Mutating a nanobody against cellular retinoic acid-binding protein 1

Our starting design is a nanobody that sits across a helix, nearby loops and strands of its target, cellular retinoic acid-binding protein 1 from Parachela. Every structure and binding verdict here comes from computation rather than experiment.

Target: MADITGTYKLTSSEHFDDYLKAVGVNFILRKLATTVESATVEITKNGEEYTIKTTTAVKSAEIKFKLGEPFTEHTMDGRDVETTFTLEGNLLKQVQHDIKGGFDSFSDREFNGDELITTMRCKDAVAVRKYKKE

Starting design: QVQLVESGGGLVQAGGSLRLSCAASGSDSDSNFRGWYRQAPGKQRELVAAIASGDITAYADSVKGRFTLSRDNAKNTVYLQMNSLKPEDTAVYYCNVMTFDDYWGQGTQVTVSS

Here is the predicted structure of the unmutated complex.
Amino acid sequence: MADITGTYKLTSSEHFDDYLKAVGVNFILRKLATTVESATVEITKNGEEYTIKTTTAVKSAEIKFKLGEPFTEHTMDGRDVETTFTLEGNLLKQVQHDIKGGFDSFSDREFNGDELITTMRCKDAVAVRKYKKE
Amino acid sequence: QVQLVESGGGLVQAGGSLRLSCAASGSDSDSNFRGWYRQAPGKQRELVAAIASGDITAYADSVKGRFTLSRDNAKNTVYLQMNSLKPEDTAVYYCNVMTFDDYWGQGTQVTVSS
């Protein structure tokens, strides 16, 4: 399995407002999140447990998980979802299933050396956010 | 721990003005977010104004042009200047500093009489 640990800083963001709208983020928070192009993703591993800490100008969140094990996630956008992470080579896949029977959402993270490409999908929205490892 | 001190609420006539203050102290996240929410009786809490990194602001349509956020970083304080107040602005106003989980101030009552 690829070593995905490190600290990654956002370098580009495309269609993120479309994704935020699709997952139900209100206009004010979407405006702030898309106007301030700053995000840091820190990934650490302790044994089999991963921690992903995401820090933005608007909100910070931290999730802990083991690969293949479902857990309840309170998302940065405010949903309660059942989340499963899998790692396929250098591709970390995240599937979020709305506990209340709404919609699913997906984030695929591709780790290529010092570059991280995150593709976020919900309904017909596709956002691509790129990060550089520090 | 983040500690919030909200002030500036009160009773005011329609068309009047109030200035709310939210002073934050203690441990903080890497986020510079400060936001004002309000909750009227029987309504859900709604975000009305927020300021983030680089002093970027956003407002709900219902308050745009009437409410203005500012920040004094030396005092770690965010101000909400509320002008041209309407009875519909009557609510408890809450300050939020956004950390790993939502953290709320104690709230301050704003009552706008007609």

Numbering runs sequentially along each chain, not by an antibody scheme. The binder's framework L47 and CDR2 A58 rest on the target helix around I28. In CDR1, F33 meets target L29, L32 and V58, while S31 hydrogen-bonds to the backbone of target A57. CDR2's I56 lies against target T35 and V36, and CDR3's F100 covers target K53, S60, A61 and E62. Each design mutates the parent, the best binder so far.

1. What is the expected effect of I56→R on binding? Prediction: diminished binding. The parent's isoleucine packs against target T35 and V36. A charged replacement may suit that patch poorly in this parent, but the design has no reliable pose to confirm it.

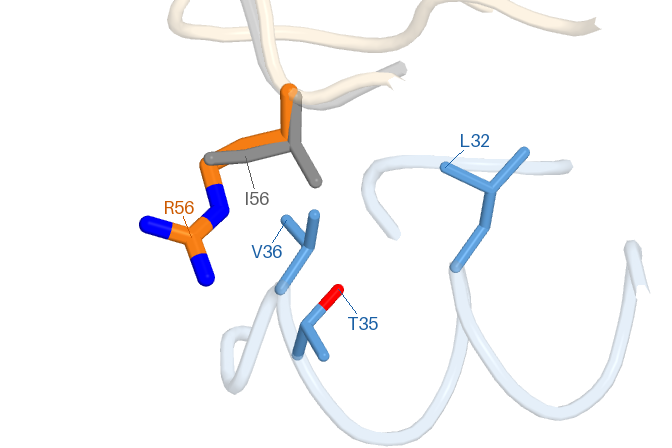
I56→R, with the old side chain gray, the new one orange, and target L32, T35 and V36 blue. Here and below, any dashes link polar atoms that lie close in one sampled model; a bond that most other predictions lack is treated as absent in the text.

2. Would S53→I with A58→I make this binder worse or better? Prediction: worse. In CDR2, S53 grazes target V36 and A57, while A58 fits against target I28, K31 and L32. A branched side chain might crowd that helix, although the pose is uncertain and neither mutation is tested alone.

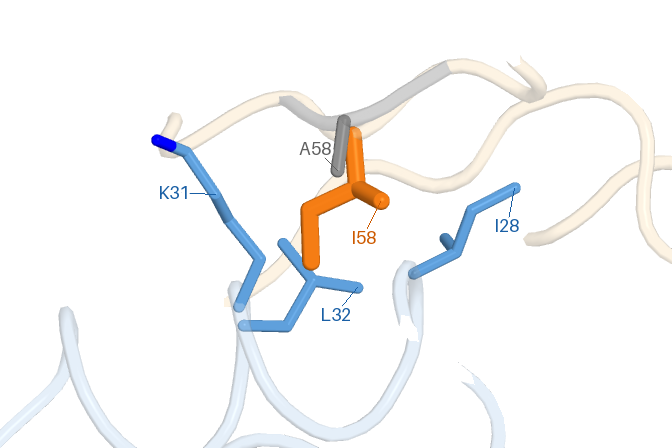
A58→I, overlaid on the parent's pose, beside target I28, K31 and L32.

3. What do F33→L and I56→S do to the strength of the complex? Prediction: they weaken it. Both shrink hydrophobic side chains, one facing target L29, L32 and V58, the other target T35 and V36. Lost packing is a plausible cause, but the new contacts cannot be assigned.

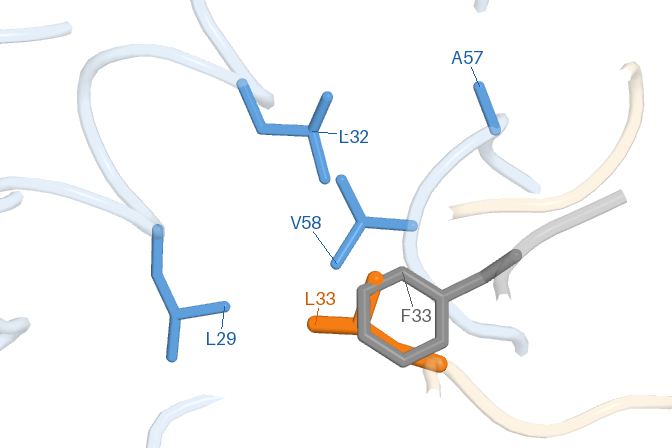
F33→L among target L29, L32, A57 and V58.

4. How should we expect S53→D with Y59→R to affect binding? Prediction: it diminishes. Both put charges where CDR2 lightly touches nonpolar target residues, V36 and A57 for the serine and I28 for the tyrosine. Without a dependable pose, we cannot say whether either charge is responsible.

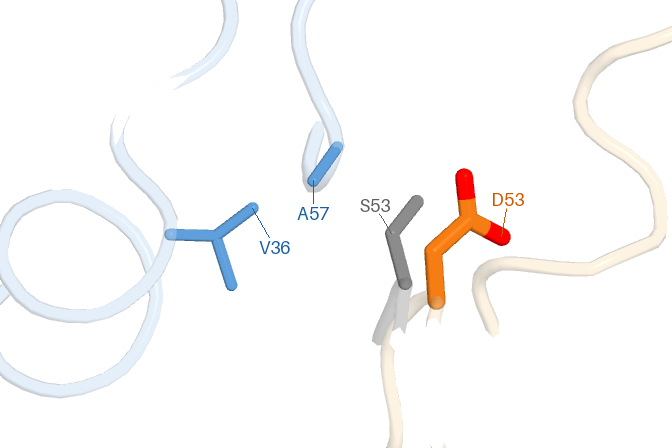
S53→D, placed on the parent's pose, near target V36 and A57.

5. Would the binder do worse or better with A50→F and S53→Y? Prediction: worse. Binder A50, in CDR2, only brushes target I28 and L32, and binder S53 is similarly marginal. Light contact need not mean room for an aromatic ring, though the unsettled pose leaves crowding a guess.

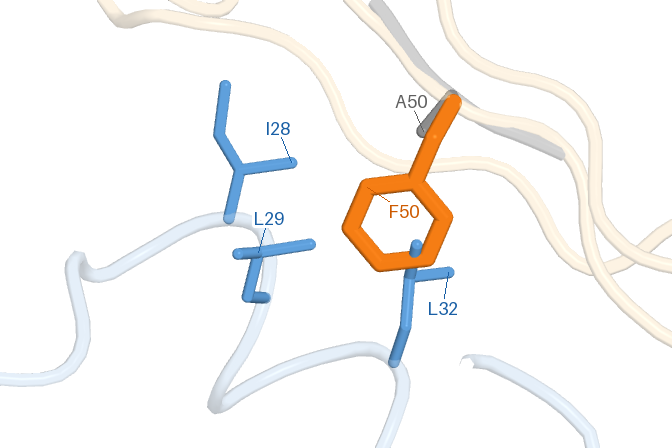
A50→F, overlaid on the parent's pose, facing target I28, L29 and L32.

6. What happens to the complex with A50→Q and I56→L? Prediction: it weakens. Glutamine brings a polar amide toward target I28 and L32, and leucine changes the branching against target T35 and V36. Either could disturb the fit, and no convincing arrangement emerges.

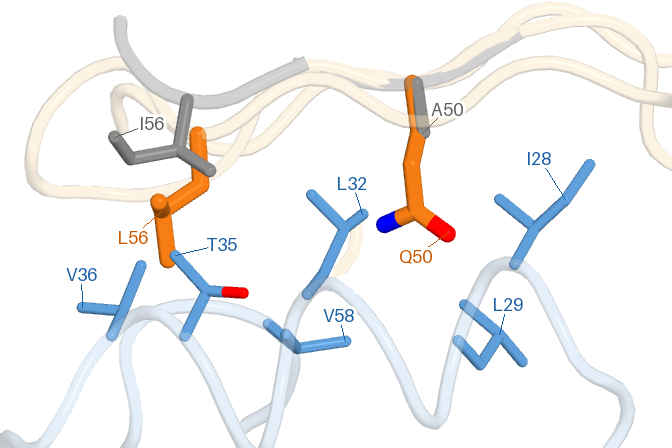
A50→Q and I56→L on the parent's pose, near target I28, L32, T35 and V36.

7. What effect should D30→K with A58→F have on binding? Prediction: they reduce it. CDR1's D30 skirts target K53 and S60, so lysine could introduce repulsion. Phenylalanine adds bulk where binder A58 already meets the target helix. Both explanations are tentative, since the design cannot be placed reliably.

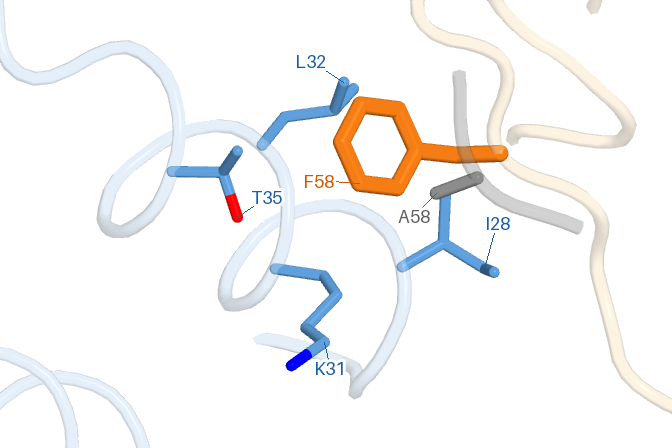
A58→F beside target I28, K31, L32 and T35.

8. Is binding worse or better after T57→D and D102→L? Prediction: worse. Binder T57 just reaches target L32, and CDR3's D102 just reaches target K59. Adding an acid near leucine and removing one near lysine could both be costly, but the new pose is too doubtful to tell.

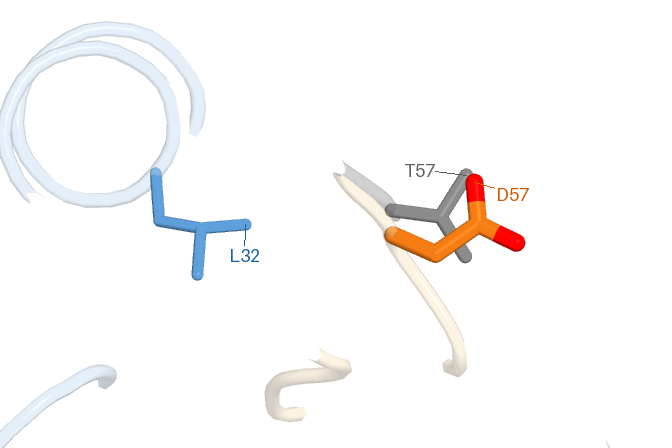
T57→D near target L32.

9. What do D30→T and Y59→W do to the complex? Prediction: they weaken it. The original residues are peripheral, the aspartate near target K53 and S60 and the tyrosine near target I28. Those faint contacts do not explain the loss, and no trustworthy pose is available.

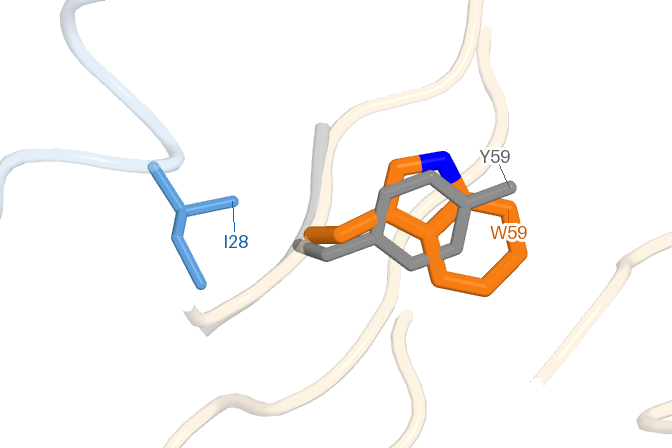
Y59→W near target I28.

10. What is the expected effect of F100→N with D101→G? Prediction: enhanced binding. Binder position 100 trades broad aromatic packing for a hydrogen bond to the backbone of target E62, a plausible match between an amide and a strand. Binder position 101 makes no lasting contact before or after, though glycine could let CDR3 bend differently. Their contributions cannot be separated, and both enter the parent.

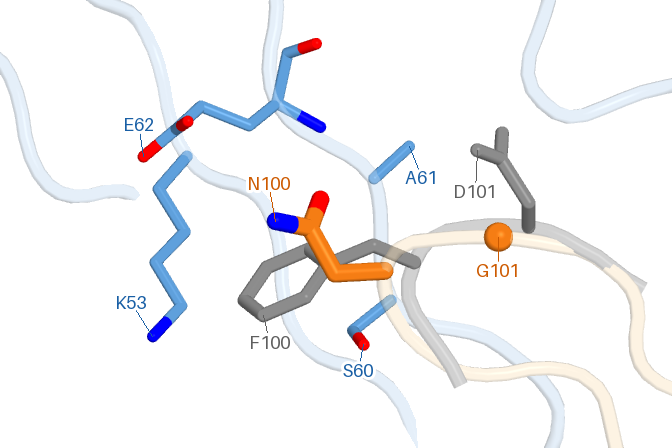
F100→N and D101→G beside target K53, S60, A61 and E62.

11. Would S53→R make binding worse or better? Prediction: neither, to any notable degree. Arginine keeps serine's packing on target A57 and adds a backbone-to-backbone hydrogen bond with it. An extra bond evidently need not bring a net gain, and the parent stays unchanged.

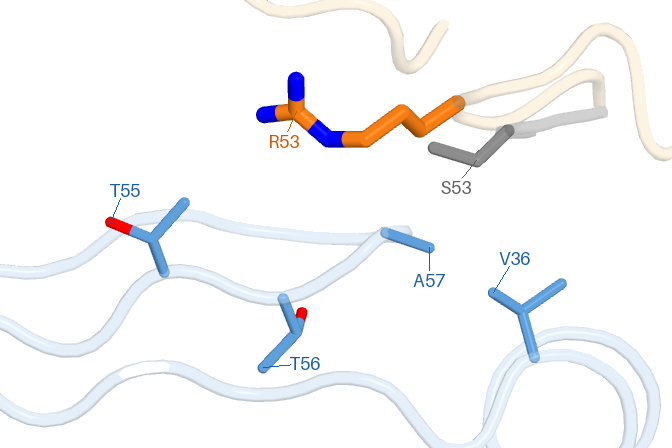
S53→R near target V36, T55, T56 and A57.

12. What does S53→R together with M98→W do to the complex? Prediction: strengthens it. In CDR3, methionine touches target L29 and K59, whereas tryptophan spreads over target K59, S60, A61, T75 and M76. Binder R53 repeats its backbone bond, and N100 gains packing on target A61, while binder F33 loses target L32 and binder I56 loses target T35. Since S53→R alone changes little, the broad indole probably drives the gain, perhaps with arginine's help. Both are carried forward.

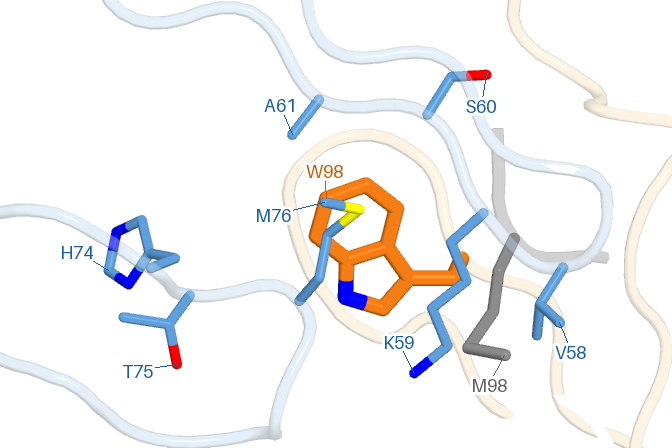
M98→W beside target K59, S60, A61, T75 and M76.

13. How is R53→F expected to affect binding? Prediction: it diminishes greatly. Arginine packs on target A57 and bonds to it through the backbone. Phenylalanine has the same backbone atoms yet yields no credible pose, suggesting that a rigid ring fits poorly where serine and flexible arginine are accommodated.

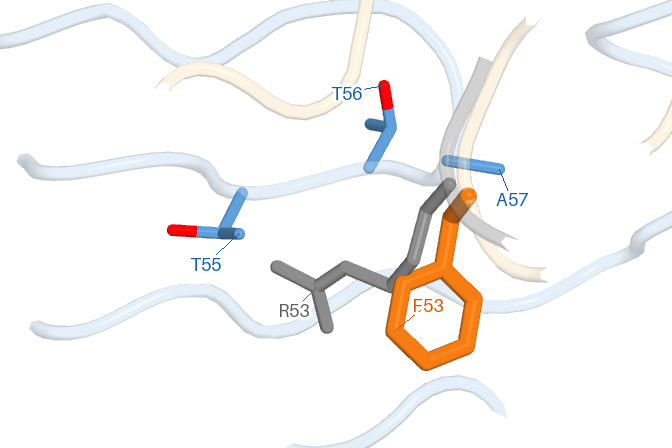
R53→F near target T55, T56 and A57.

14. Would I56→R make the present parent worse or better? Prediction: better. Arginine keeps isoleucine's contact with target V36, adds packing on target L32, and hydrogen-bonds to the backbones of target L32 and A57. Binder R53 also gains a bond to target S60. Arginine's stem can pack while its tip donates to carbonyls. The same mutation loses in design 1, so the intervening changes presumably make this fit possible. It joins the parent.

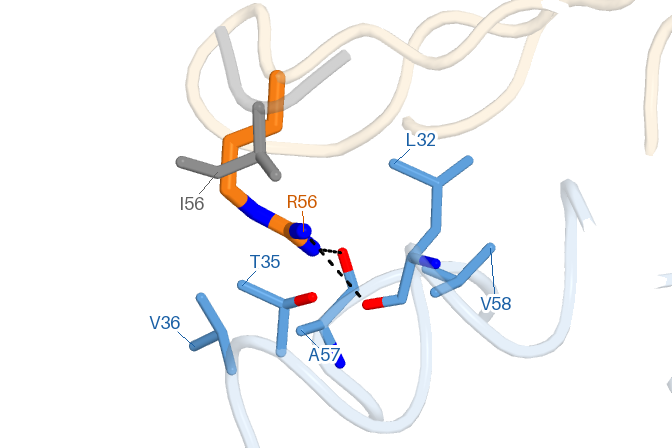
I56→R among target L32, T35, V36, A57 and V58.

15. What do A52→L and W98→F do to the strength of the complex? Prediction: they weaken it sharply. Binder A52 nestles against target L32 and V58, while binder W98 packs on target K59, T75 and M76 and bonds to the backbone of target S60. Leucine may overfill its space, and phenylalanine lacks the indole's hydrogen-bond donor. With the pose unresolved, either could be responsible.

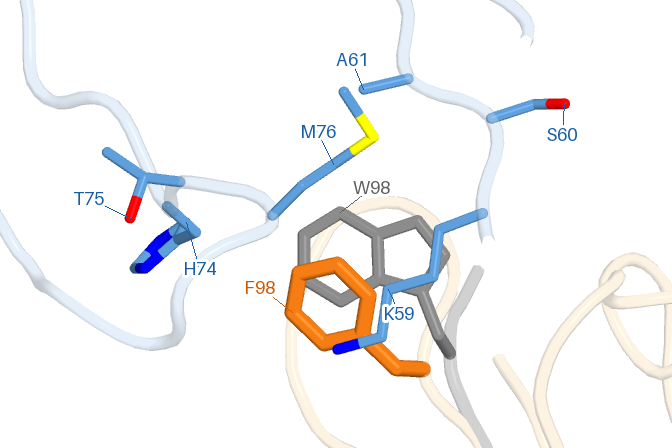
W98→F, overlaid on the parent's pose, near target K59, S60, T75 and M76.

16. What should we expect from N32→A with A58→G? Prediction: enhanced binding. Binder position 32 goes from no steady contact to brushing target V58. Binder position 58 goes from packing on target L32 to grazing it and I28. Smaller residues may let the surfaces settle together, but these slight contacts do not establish why. Both mutations are kept.

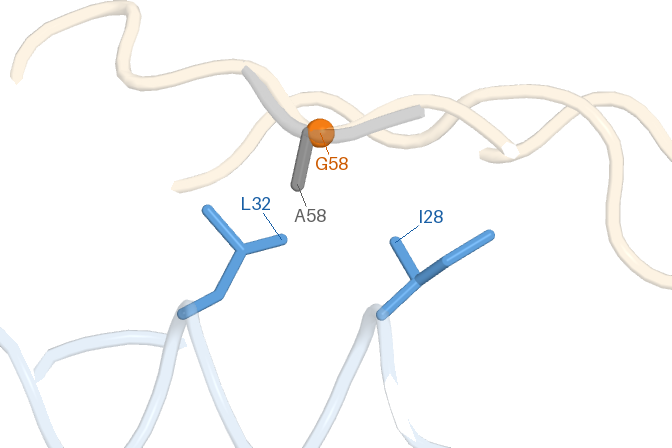
A58→G beside target I28 and L32.

17. Would Y59→R with G101→D leave the binder worse or better? Prediction: much worse. Arginine grazes target I28 as tyrosine does, while aspartate loses glycine's light touch on target H74. Elsewhere, binder R56 and W98 lose their bonds to the backbones of target A57 and S60, respectively. Binder F33 leaves target K59, although W98 gains target V58. The damage appears indirect, and neither mutation can be singled out.

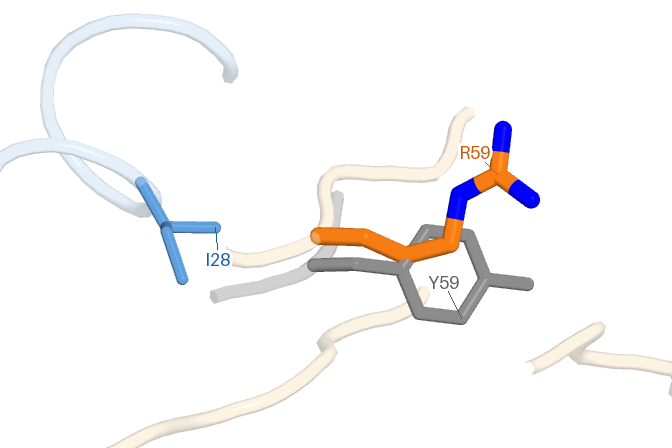
Y59→R near target I28.

18. What do F33→H and Y59→P do to the complex? Prediction: they weaken it greatly. Histidine puts a more polar ring where phenylalanine packs on target L29, V58 and K59. Binder Y59 scarcely meets target I28, but proline could distort the binder's backbone. No reliable pose distinguishes these possibilities.

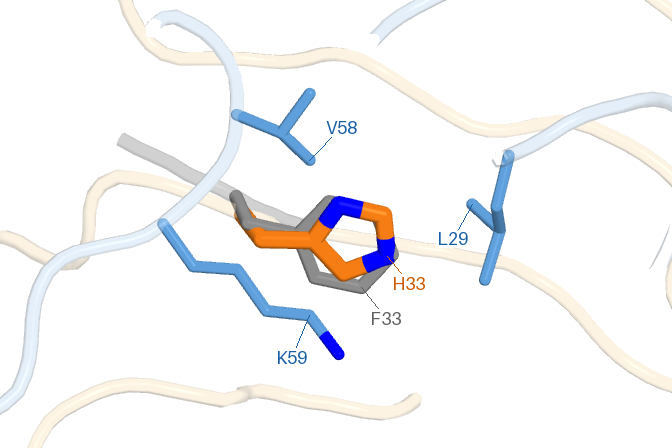
F33→H, placed on the parent's pose, beside target L29, V58 and K59.

The best overall is design 16, predicted to bind far better than the start, with a confidently modelled interface. It carries N32→A, S53→R, I56→R, A58→G, M98→W, F100→N and D101→G.

Final design: QVQLVESGGGLVQAGGSLRLSCAASGSDSDSAFRGWYRQAPGKQRELVAAIARGDRTGYADSVKGRFTLSRDNAKNTVYLQMNSLKPEDTAVYYCNVWTNGDYWGQGTQVTVSS

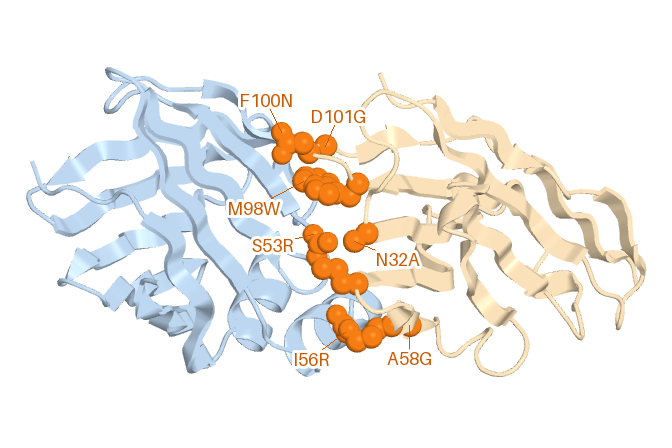
The whole final complex, with the target pale blue, the binder pale orange and side chains that differ from the start as orange spheres.

So what does this target want? The predictions favor hydrophobic packing combined with hydrogen bonds to its backbone. Binder F33 and L47 supply nonpolar cover around target I28, L29 and V58. In CDR2, R53 bonds to the backbones of target T56 and A57, and R56 to those of target L32 and A57, although R56 helps only in the later parent. In CDR3, the favored combination is a large, hydrogen-bonding W98 against target K59, S60 and H74 through M76, an amide at 100 for the backbone of target E62, glycine at 101, and D102 bonding to target H74.

The predictions also favor small residues at binder positions 32, 50, 52 and 58. They disfavor an aromatic ring at 53, smaller side chains at 33 or 98, and replacing Y59. Most of those warnings come from paired mutations, so they are firmer for the combinations than for any one residue.